Q: This site on 7,8-dihydroneopterin aldolase from a Chthoniobacterales bacterium mixes long, charged side chains with exposed backbone and small nonpolar patches. How can a nanobody cover the greasy parts while satisfying the polar ones?

The target is: MSHPAEIGDAIHIQDLELAGRVGVPDEERAKPQRLTLSITIWPSGGFRQLDDELGKTVNYAEVCREVKHFVSGRTDRLIETLAEEIAAELLRRFPIAQVRLELRKFVLPDAKHVAVRITRPPAKK

The starting nanobody, numbered sequentially rather than by an antibody scheme, is: QVQLQESGGGLVQAGGSLRLSCAVSGITFSDYIMYWYRQAPGKQRELVAIILTDGYTIYADSAKGRFTISRDNTKNTVYLQMDNLKPEDTAVYYCNANNGPRDYWGQGTQVTVSS

This is the structural model for those sequences.
């Protein structure tokens, strides 16, 4: 049987817009650049026993606010590092069993974007 | 043709207020992140404030608590309300529009804060 978070109840946030200081060159990090982030959250408790109470689930509005705030305070060189740190912060702050992220950066002239994708904790074999 | 036109600058005494505007044409304004930057003579251009397409705001430390960025997508205009102005706020203020691949700058408006 698959890990419950991978096939269980999930919240998905598509293309959350961010402004972040990220990049290997100092000049790229100097100006907050547009990023987008897609987030899939498998809450620890699922959806079955919420009793229509916000306090029993992951508040996706709070997730979005926390990510925007978290990213605005960072100066990572690599989007891989930023994605790792976002995942870690979400797992620390919210009752999340698993989170999947796709973080997109728009600096390449010949591509629509470059993206990194992570799932934390990693999916089992 | 894309145009960003700042206005509302001028001379003001320390402790005073100004409201800057940046009128934008030639793009789909609601798709762009809007920024205010400033540049004092002999210094590098520095960020003042950002407003995302959904209205979320980010401020440089020097602006927090004194400046407010806002946008009106029906008027294609971004604003910077500047309160409790100090002589060190003297600079040319620039608006900037960016959606990732596209990056556009205004010509700037002078703000001079006298003691």
């Amino acid at each position: 049987m698959s890990h419950p978070a991978e096939i269980g109840d999930a919240i998905h946030i598509q293309d959350l817009e961010l402004a972040g200081r990220v990049g290997v060159p100092d000049e790229e990090r100097a100006k907050p650049q547009r990023l987008t982030l897609s987030i899939t959250i498998w809450p620890s408790g699922g959806f079955r026993q919420l009793d229509d109470e916000l306090g029993k689930t992951v508040n996706y509005a709070e997730v979005c606010r926390e990510v925007k705030h978290f990213v605005s305070g960072r100066t990572d060189r690599l989007i891989e590092t930023l994605a790792e740190e976002i995942a870690a912060e979400l797992l620390r702050r919210f009752p999340i069993a698993q989170v999947r992220l796709e973080l997109r950066k728009f600096v390449l002239p010949d591509a629509k974007h470059v993206a990194v994708r992570i799932t934390r904790p990693p999916a089992k074999k | 043709q894309v145009q960003l036109q700042e206005s509302g600058g001028g001379l003001v005494q320390a402790g005073g207020s100004l409201r800057l505007s940046c009128a934008v044409s030639g793009i789909t304004f609601s798709d762009y992140i809007m920024y205010w930057y400033r540049q004092a003579p002999g210094k590098q251009r520095e960020l003042v404030a950002i407003i995302l397409t959904d209205g979320y705001t980010i401020y440089a430390d020097s602006a927090k608590g004194r400046f407010t960025i806002s946008r009106d997508n029906t008027k294609n205009t971004v604003y910077l309300q500047m309160d409790n102005l100090k002589p060190e706020d003297t600079a040319v203020y620039y608006c900037n529009a960016n959606n990732g691949p596209r990056d556009y700058w205004g010509q700037g408006t002078q703000v001079t804060v006298s003691s």

A: In the starting design, the binder's CDR1 lies against target E17, K31, P32 and R34, CDR2 reaches a helix bearing K68 and S72, and CDR3 meets K31 and R34. All structures and binding effects here are computed, not measured.

Q: Each variant builds on, and is compared with, the best design so far. How does D103S change affinity?

A: It probably lowers it sharply. Binder D103, in CDR3, forms a salt bridge with target K31. Serine is shorter and uncharged, and the variant has no reliable pose, suggesting that the charge pair matters.

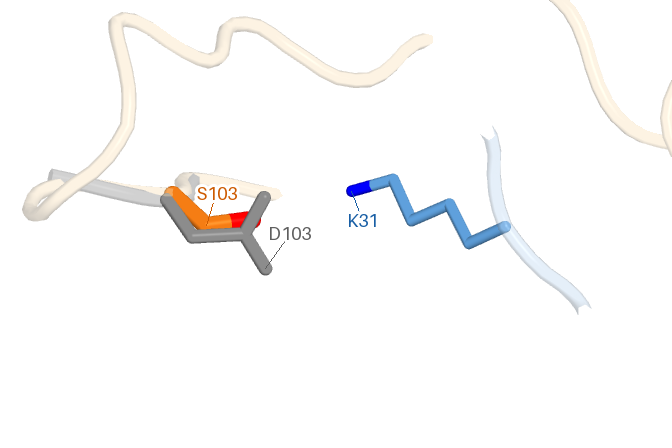
D103S near target K31, overlaid on the earlier pose, with the old side chain gray, the new orange and target residues blue. Each close-up shows one of several predicted models, with close polar atoms joined by dashes; only those that persist from model to model count as bonds in the text.

Q: Tell me what P101G does to affinity.

A: It is predicted to lower it. Proline and glycine at this CDR3 position both just graze target F106, and binder W105 gains contact with target K31. The contacts don't explain the loss; glycine may loosen the loop.

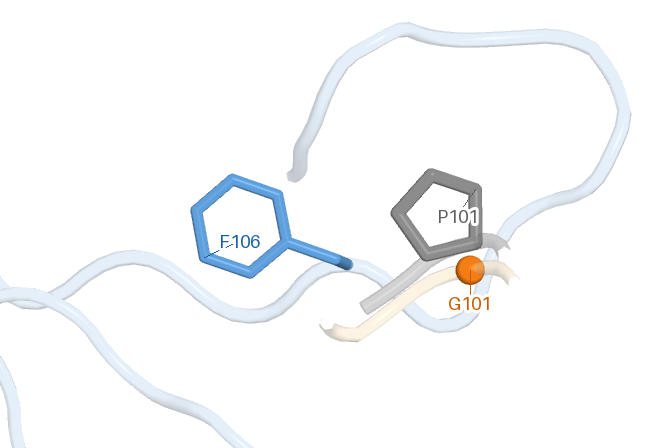
P101G near target F106.

Q: Would you class Y56Q as affinity-enhancing, affinity-reducing or neutral?

A: Strongly affinity-reducing, by prediction. The CDR2 tyrosine rests against target K68, while the glutamine variant finds no convincing placement. A flat ring probably covers lysine's hydrocarbon stem better than a flexible amide.

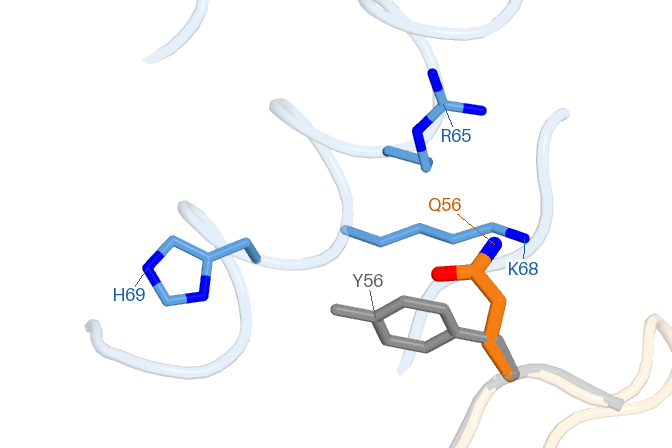
Y56Q overlaid on the earlier pose, with target R65, K68 and H69.

Q: Might P101I be expected to bind more poorly?

A: Yes, far more poorly. Proline's light touch on target F106 gives way to an uncertain pose. Since glycine also falls short, proline's hold on the backbone may matter more than greasy bulk.

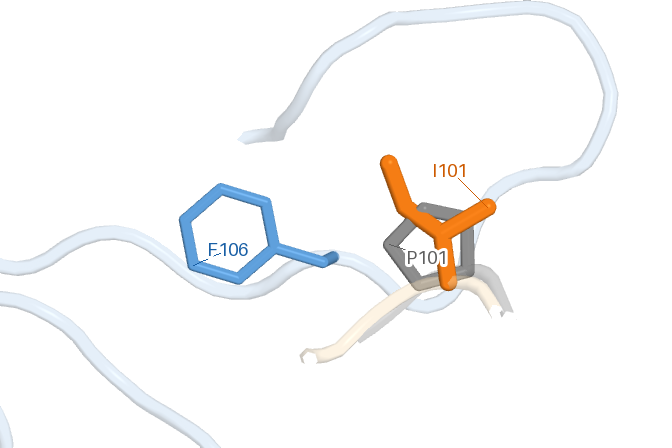
P101I beside target F106.

Q: Is N99D with G100Y a gain, a loss or neutral?

A: A predicted loss. In CDR3, N99 has a backbone hydrogen bond to target R34, whereas D99 makes no lasting contact. G100 skims target R34 and F106; Y100 instead meets target V107, and binder W105 reaches K31. The lost bond may outweigh the new packing, though the swaps' effects can't be separated.

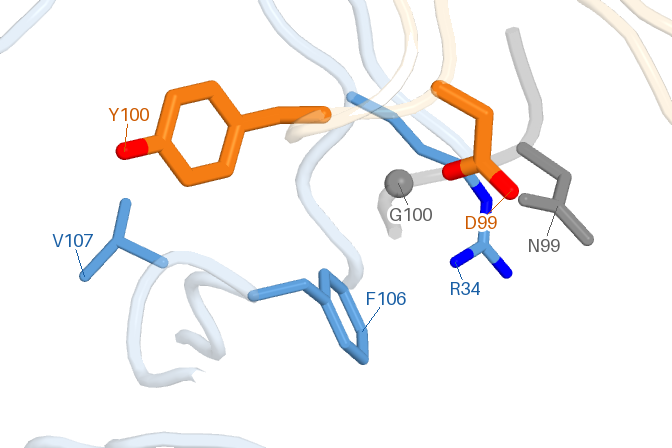
N99D and G100Y with target R34, F106 and V107.

Q: Does I50Y with Y56F bind more tightly than the best design so far?

A: Yes, it is predicted to, and both CDR2 swaps carry forward. I50 touches only target P32, while Y50 also covers A19 and hydrogen-bonds to its backbone. F56 extends the ring's contact from target K68 to R65 and H69, and binder W105 settles against K31. Broader packing plausibly helps, but neither swap earns the credit alone.

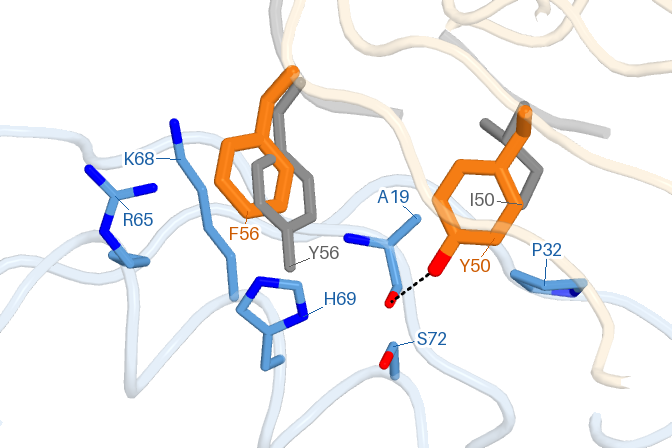
I50Y and Y56F with target A19, P32, R65, K68 and H69.

Q: How does I33T with G100L change affinity?

A: It probably lowers it greatly. I33, in CDR1, lies against target E17 and R34, and G100 brushes R34 and F106. The variant has no dependable pose. Threonine offers less nonpolar surface and leucine may crowd CDR3, so either could be responsible.

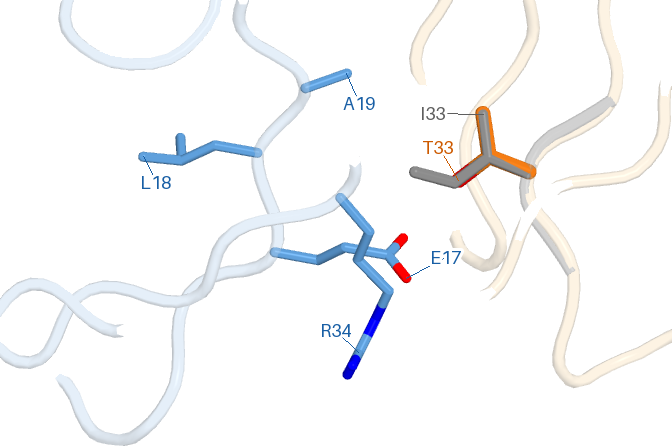
I33T overlaid on the earlier pose, with target E17, A19 and R34.

Q: What does Y50S do to affinity?

A: It lowers predicted affinity steeply, leaving the pose unresolved. Serine keeps a hydroxyl but is probably too short to reach the backbone of target A19 or cover A19 and P32 as tyrosine does.

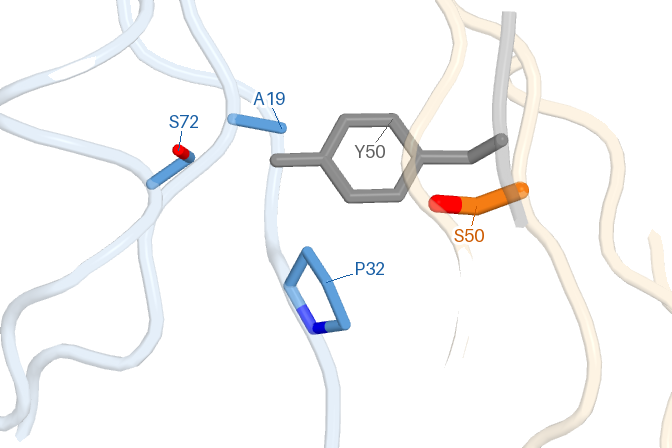
Y50S near target A19 and P32.

Q: How would you classify D103Q?

A: As heavily affinity-reducing in the model, with no trustworthy pose. Glutamine can hydrogen-bond but cannot replace the salt bridge to target K31, so polarity alone seems insufficient.

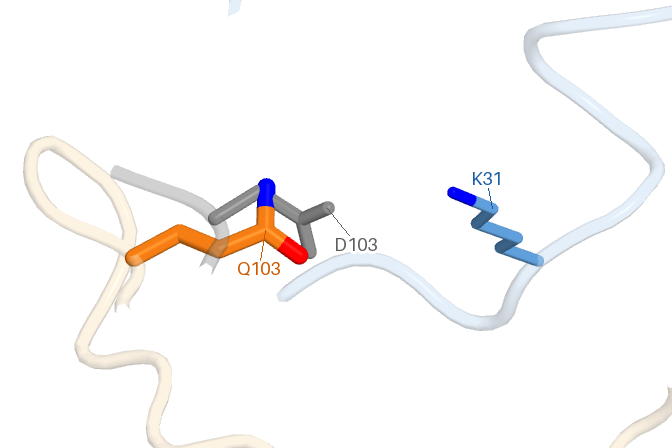
D103Q near target K31.

Q: Might Y35V with Y50M bind more poorly?

A: Yes, much poorer binding is expected. Y35, in CDR1, touches target P32 and hydrogen-bonds to its backbone; valine makes no stable contact. M50 still covers target A19 and P32 but lacks the hydrogen bond. Binder I33 and L52 shift from target E17 toward A19, and binder Y37 leaves K31, suggesting that the interface slips without the two rings.

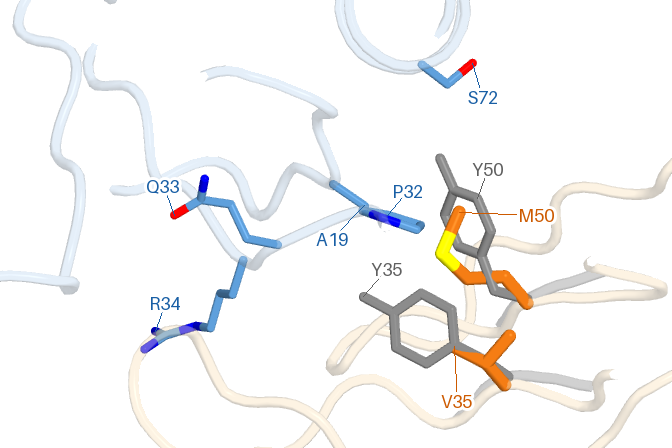
Y35V and Y50M with target A19, P32 and R34.

Q: Gain, loss or neutral for Y50I with N98Y?

A: A large predicted loss. In CDR3, Y98 presses against target K31, Q33 and R34, which asparagine only grazes, and binder Y35 gains K31. But I50 keeps P32 while giving up A19, binder F56 loses R65, and W105 loses K31. The added packing apparently fails to compensate.

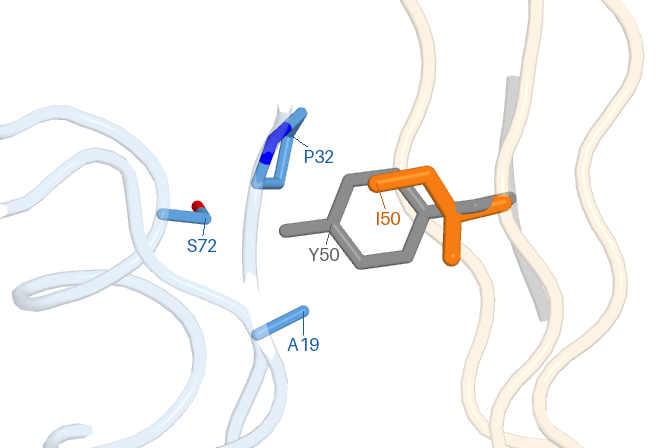
Y50I near target A19 and P32.

Q: Does I33T with Y50R bind more tightly?

A: No; predicted binding is far weaker, with no credible pose. I33's packing on target E17 and R34 and Y50's hold on A19 and P32 are both at stake. Arginine may suit that nonpolar patch poorly, but threonine could also contribute.

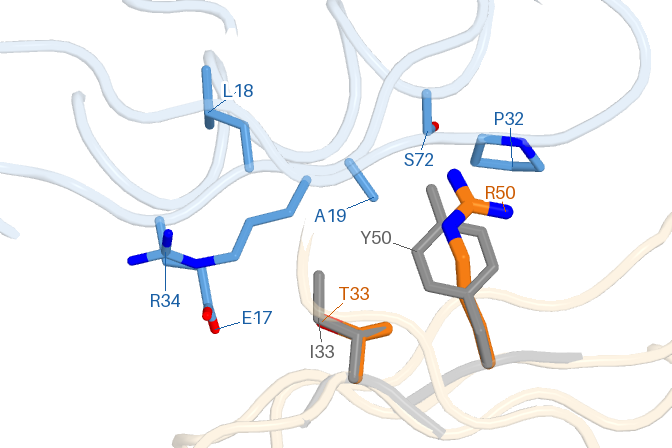
I33T and Y50R overlaid on the earlier pose, with target E17, A19, P32 and R34.

Q: How does I33Y with G100Y change affinity?

A: It probably cuts it severely, and the pose is uncertain. I33 sits against target E17 and R34, and G100 lightly touches R34 and F106. Two large rings may not fit there, though neither is tested alone.

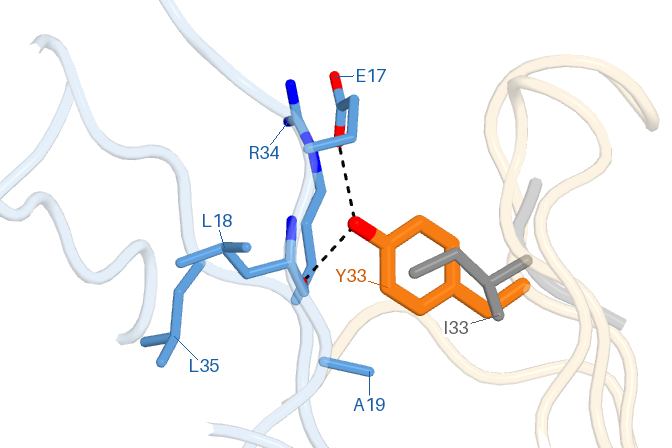
I33Y near target E17, A19 and R34.

Q: Tell me what D103S does now that Y50 and F56 are present.

A: It again lowers predicted affinity sharply. Serine loses the salt bridge and makes no steady target contact. Binder I33 and L52 also lose target E17, as does T53's backbone hydrogen bond, while L52 meets target L18. The K31 pairing may therefore help position the whole binder.

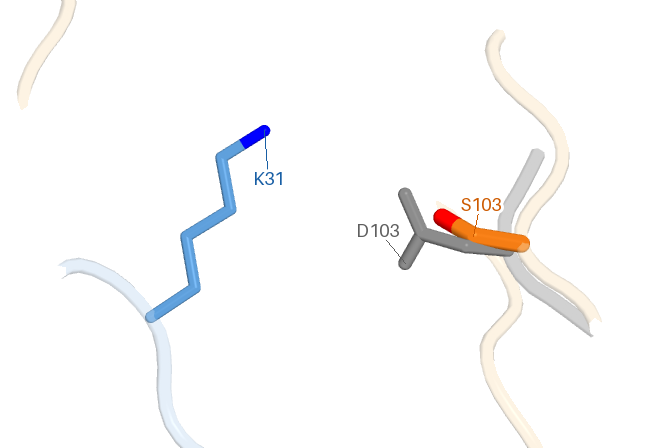
D103S beside target K31.

Q: Is I33D with I58Y affinity-enhancing, affinity-reducing or neutral?

A: Strongly affinity-reducing, as modelled, without a settled pose. Aspartate would put negative charge beside target E17, where isoleucine packs. Tyrosine may be too large where I58, in CDR2, meets target S72. Either could explain the drop.

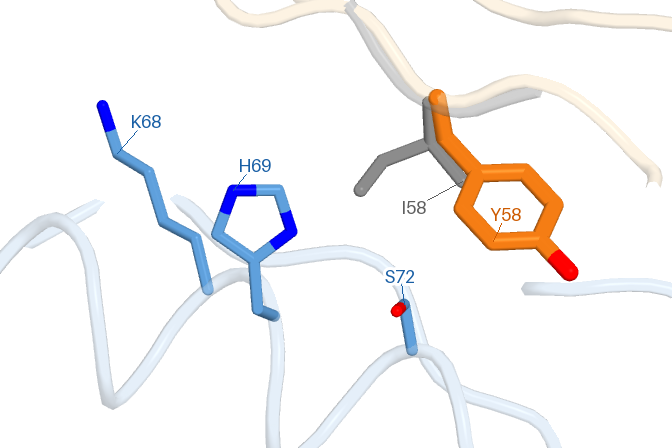
I58Y overlaid on the earlier pose, with target K68, H69 and S72.

Q: Should F56N be expected to bind more poorly?

A: Yes, far more poorly, and no clear pose emerges. Phenylalanine spans target R65, K68 and H69. Asparagine, like glutamine earlier, lacks the ring this helix face appears to prefer.

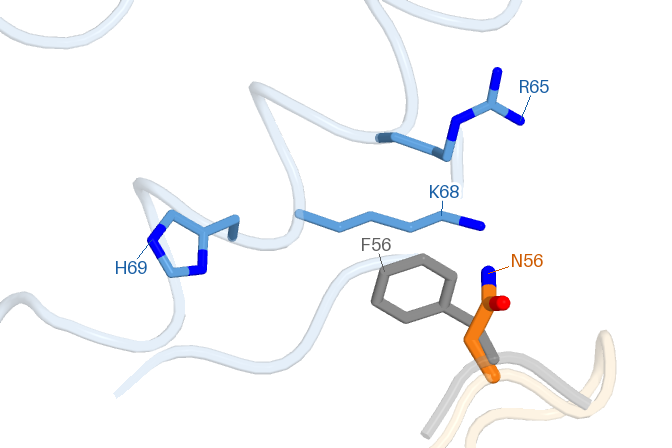
F56N with target R65, K68 and H69.

Q: What label fits N98S: gain, loss or neutral?

A: About neutral, by prediction, so N98 stays. Asparagine skims target K31, Q33 and R34; serine skims only K31. Binder Y35 gains K31 and L52 gains L18, while Y50's hydrogen bond, F56's contact with R65 and W105's with K31 disappear. Those contacts are evidently not all indispensable.

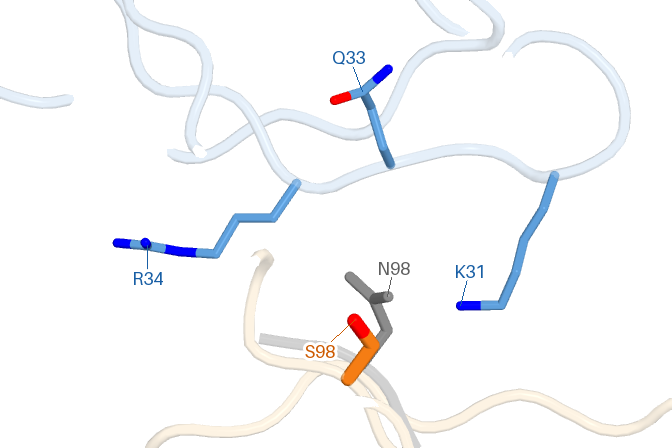
N98S with target K31, Q33 and R34.

Q: Does D54S with N98L bind more tightly?

A: No; it is predicted to be much weaker, with a doubtful pose. D54, in CDR2, sits near the like-charged target E17 but forms a salt bridge with K68; serine removes both interactions. Leucine adds nonpolar bulk where N98 brushes target K31, Q33 and R34. Either swap might be costly.

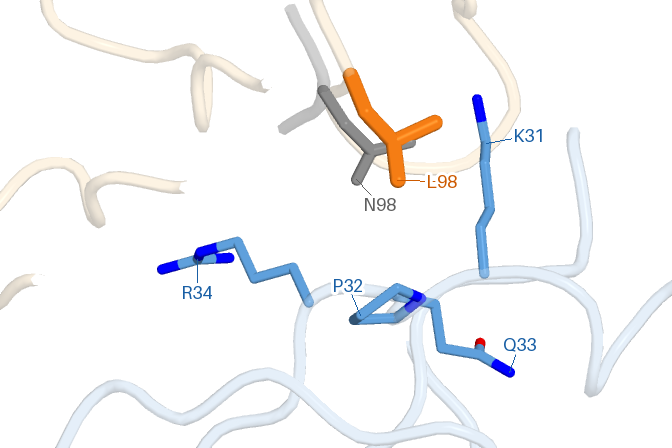
N98L near target K31, Q33 and R34.

Q: How does Y35F change affinity?

A: It probably raises it, and the swap is kept. Phenylalanine still rests on target P32 but gives up the hydrogen bond to its backbone. Binder N96 loses its hydrogen bond to K31, while D54 no longer sits close to target E17. Less repulsion, or avoiding a partly buried hydroxyl, may help, but the contacts don't settle why.

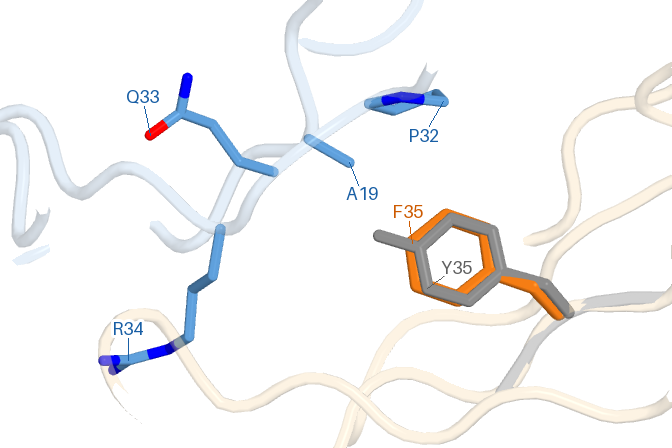
Y35F with target A19, P32 and R34.

Q: Which design comes out best overall?

A: The one carrying Y35F, I50Y and Y56F. It is predicted to bind better than the start, with moderate confidence in its interface.

Its sequence is: QVQLQESGGGLVQAGGSLRLSCAVSGITFSDYIMFWYRQAPGKQRELVAYILTDGFTIYADSAKGRFTISRDNTKNTVYLQMDNLKPEDTAVYYCNANNGPRDYWGQGTQVTVSS

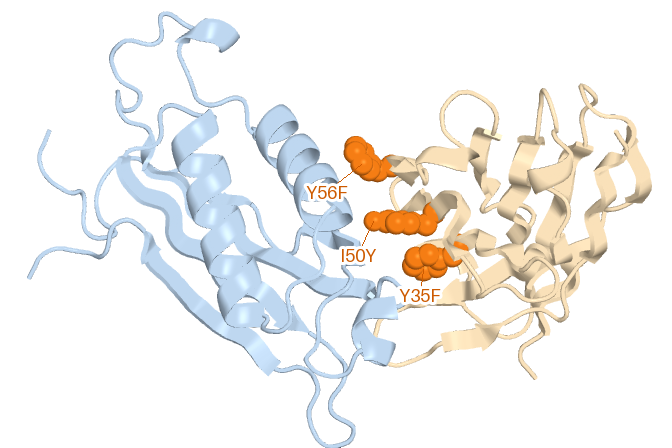
The final complex, with the target pale blue, the binder pale orange and side chains that differ from the start as orange spheres.

Q: What does this target want from a binder?

A: The predictions favor rings over its nonpolar surfaces: binder F35 on target P32, Y50 across A19 and P32, and F56 along R65, K68 and H69. They also favor negative charge at binder 103 to pair with target K31, and proline at 101 beside F106.

The best design also retains binder I33 against target E17 and R34, D54 paired with K68, I58 on the helix, N99's backbone bond to R34, and G100. These change only in paired swaps, so their individual importance is less certain. Binder T53 hydrogen-bonds to target E17 but is never varied.

The predictions argue against neutralizing 103, shrinking 50 to serine, putting amides at 56 or replacing P101. Extra hydrogen bonds are not automatically better: at 35, the ring is favored without its hydroxyl.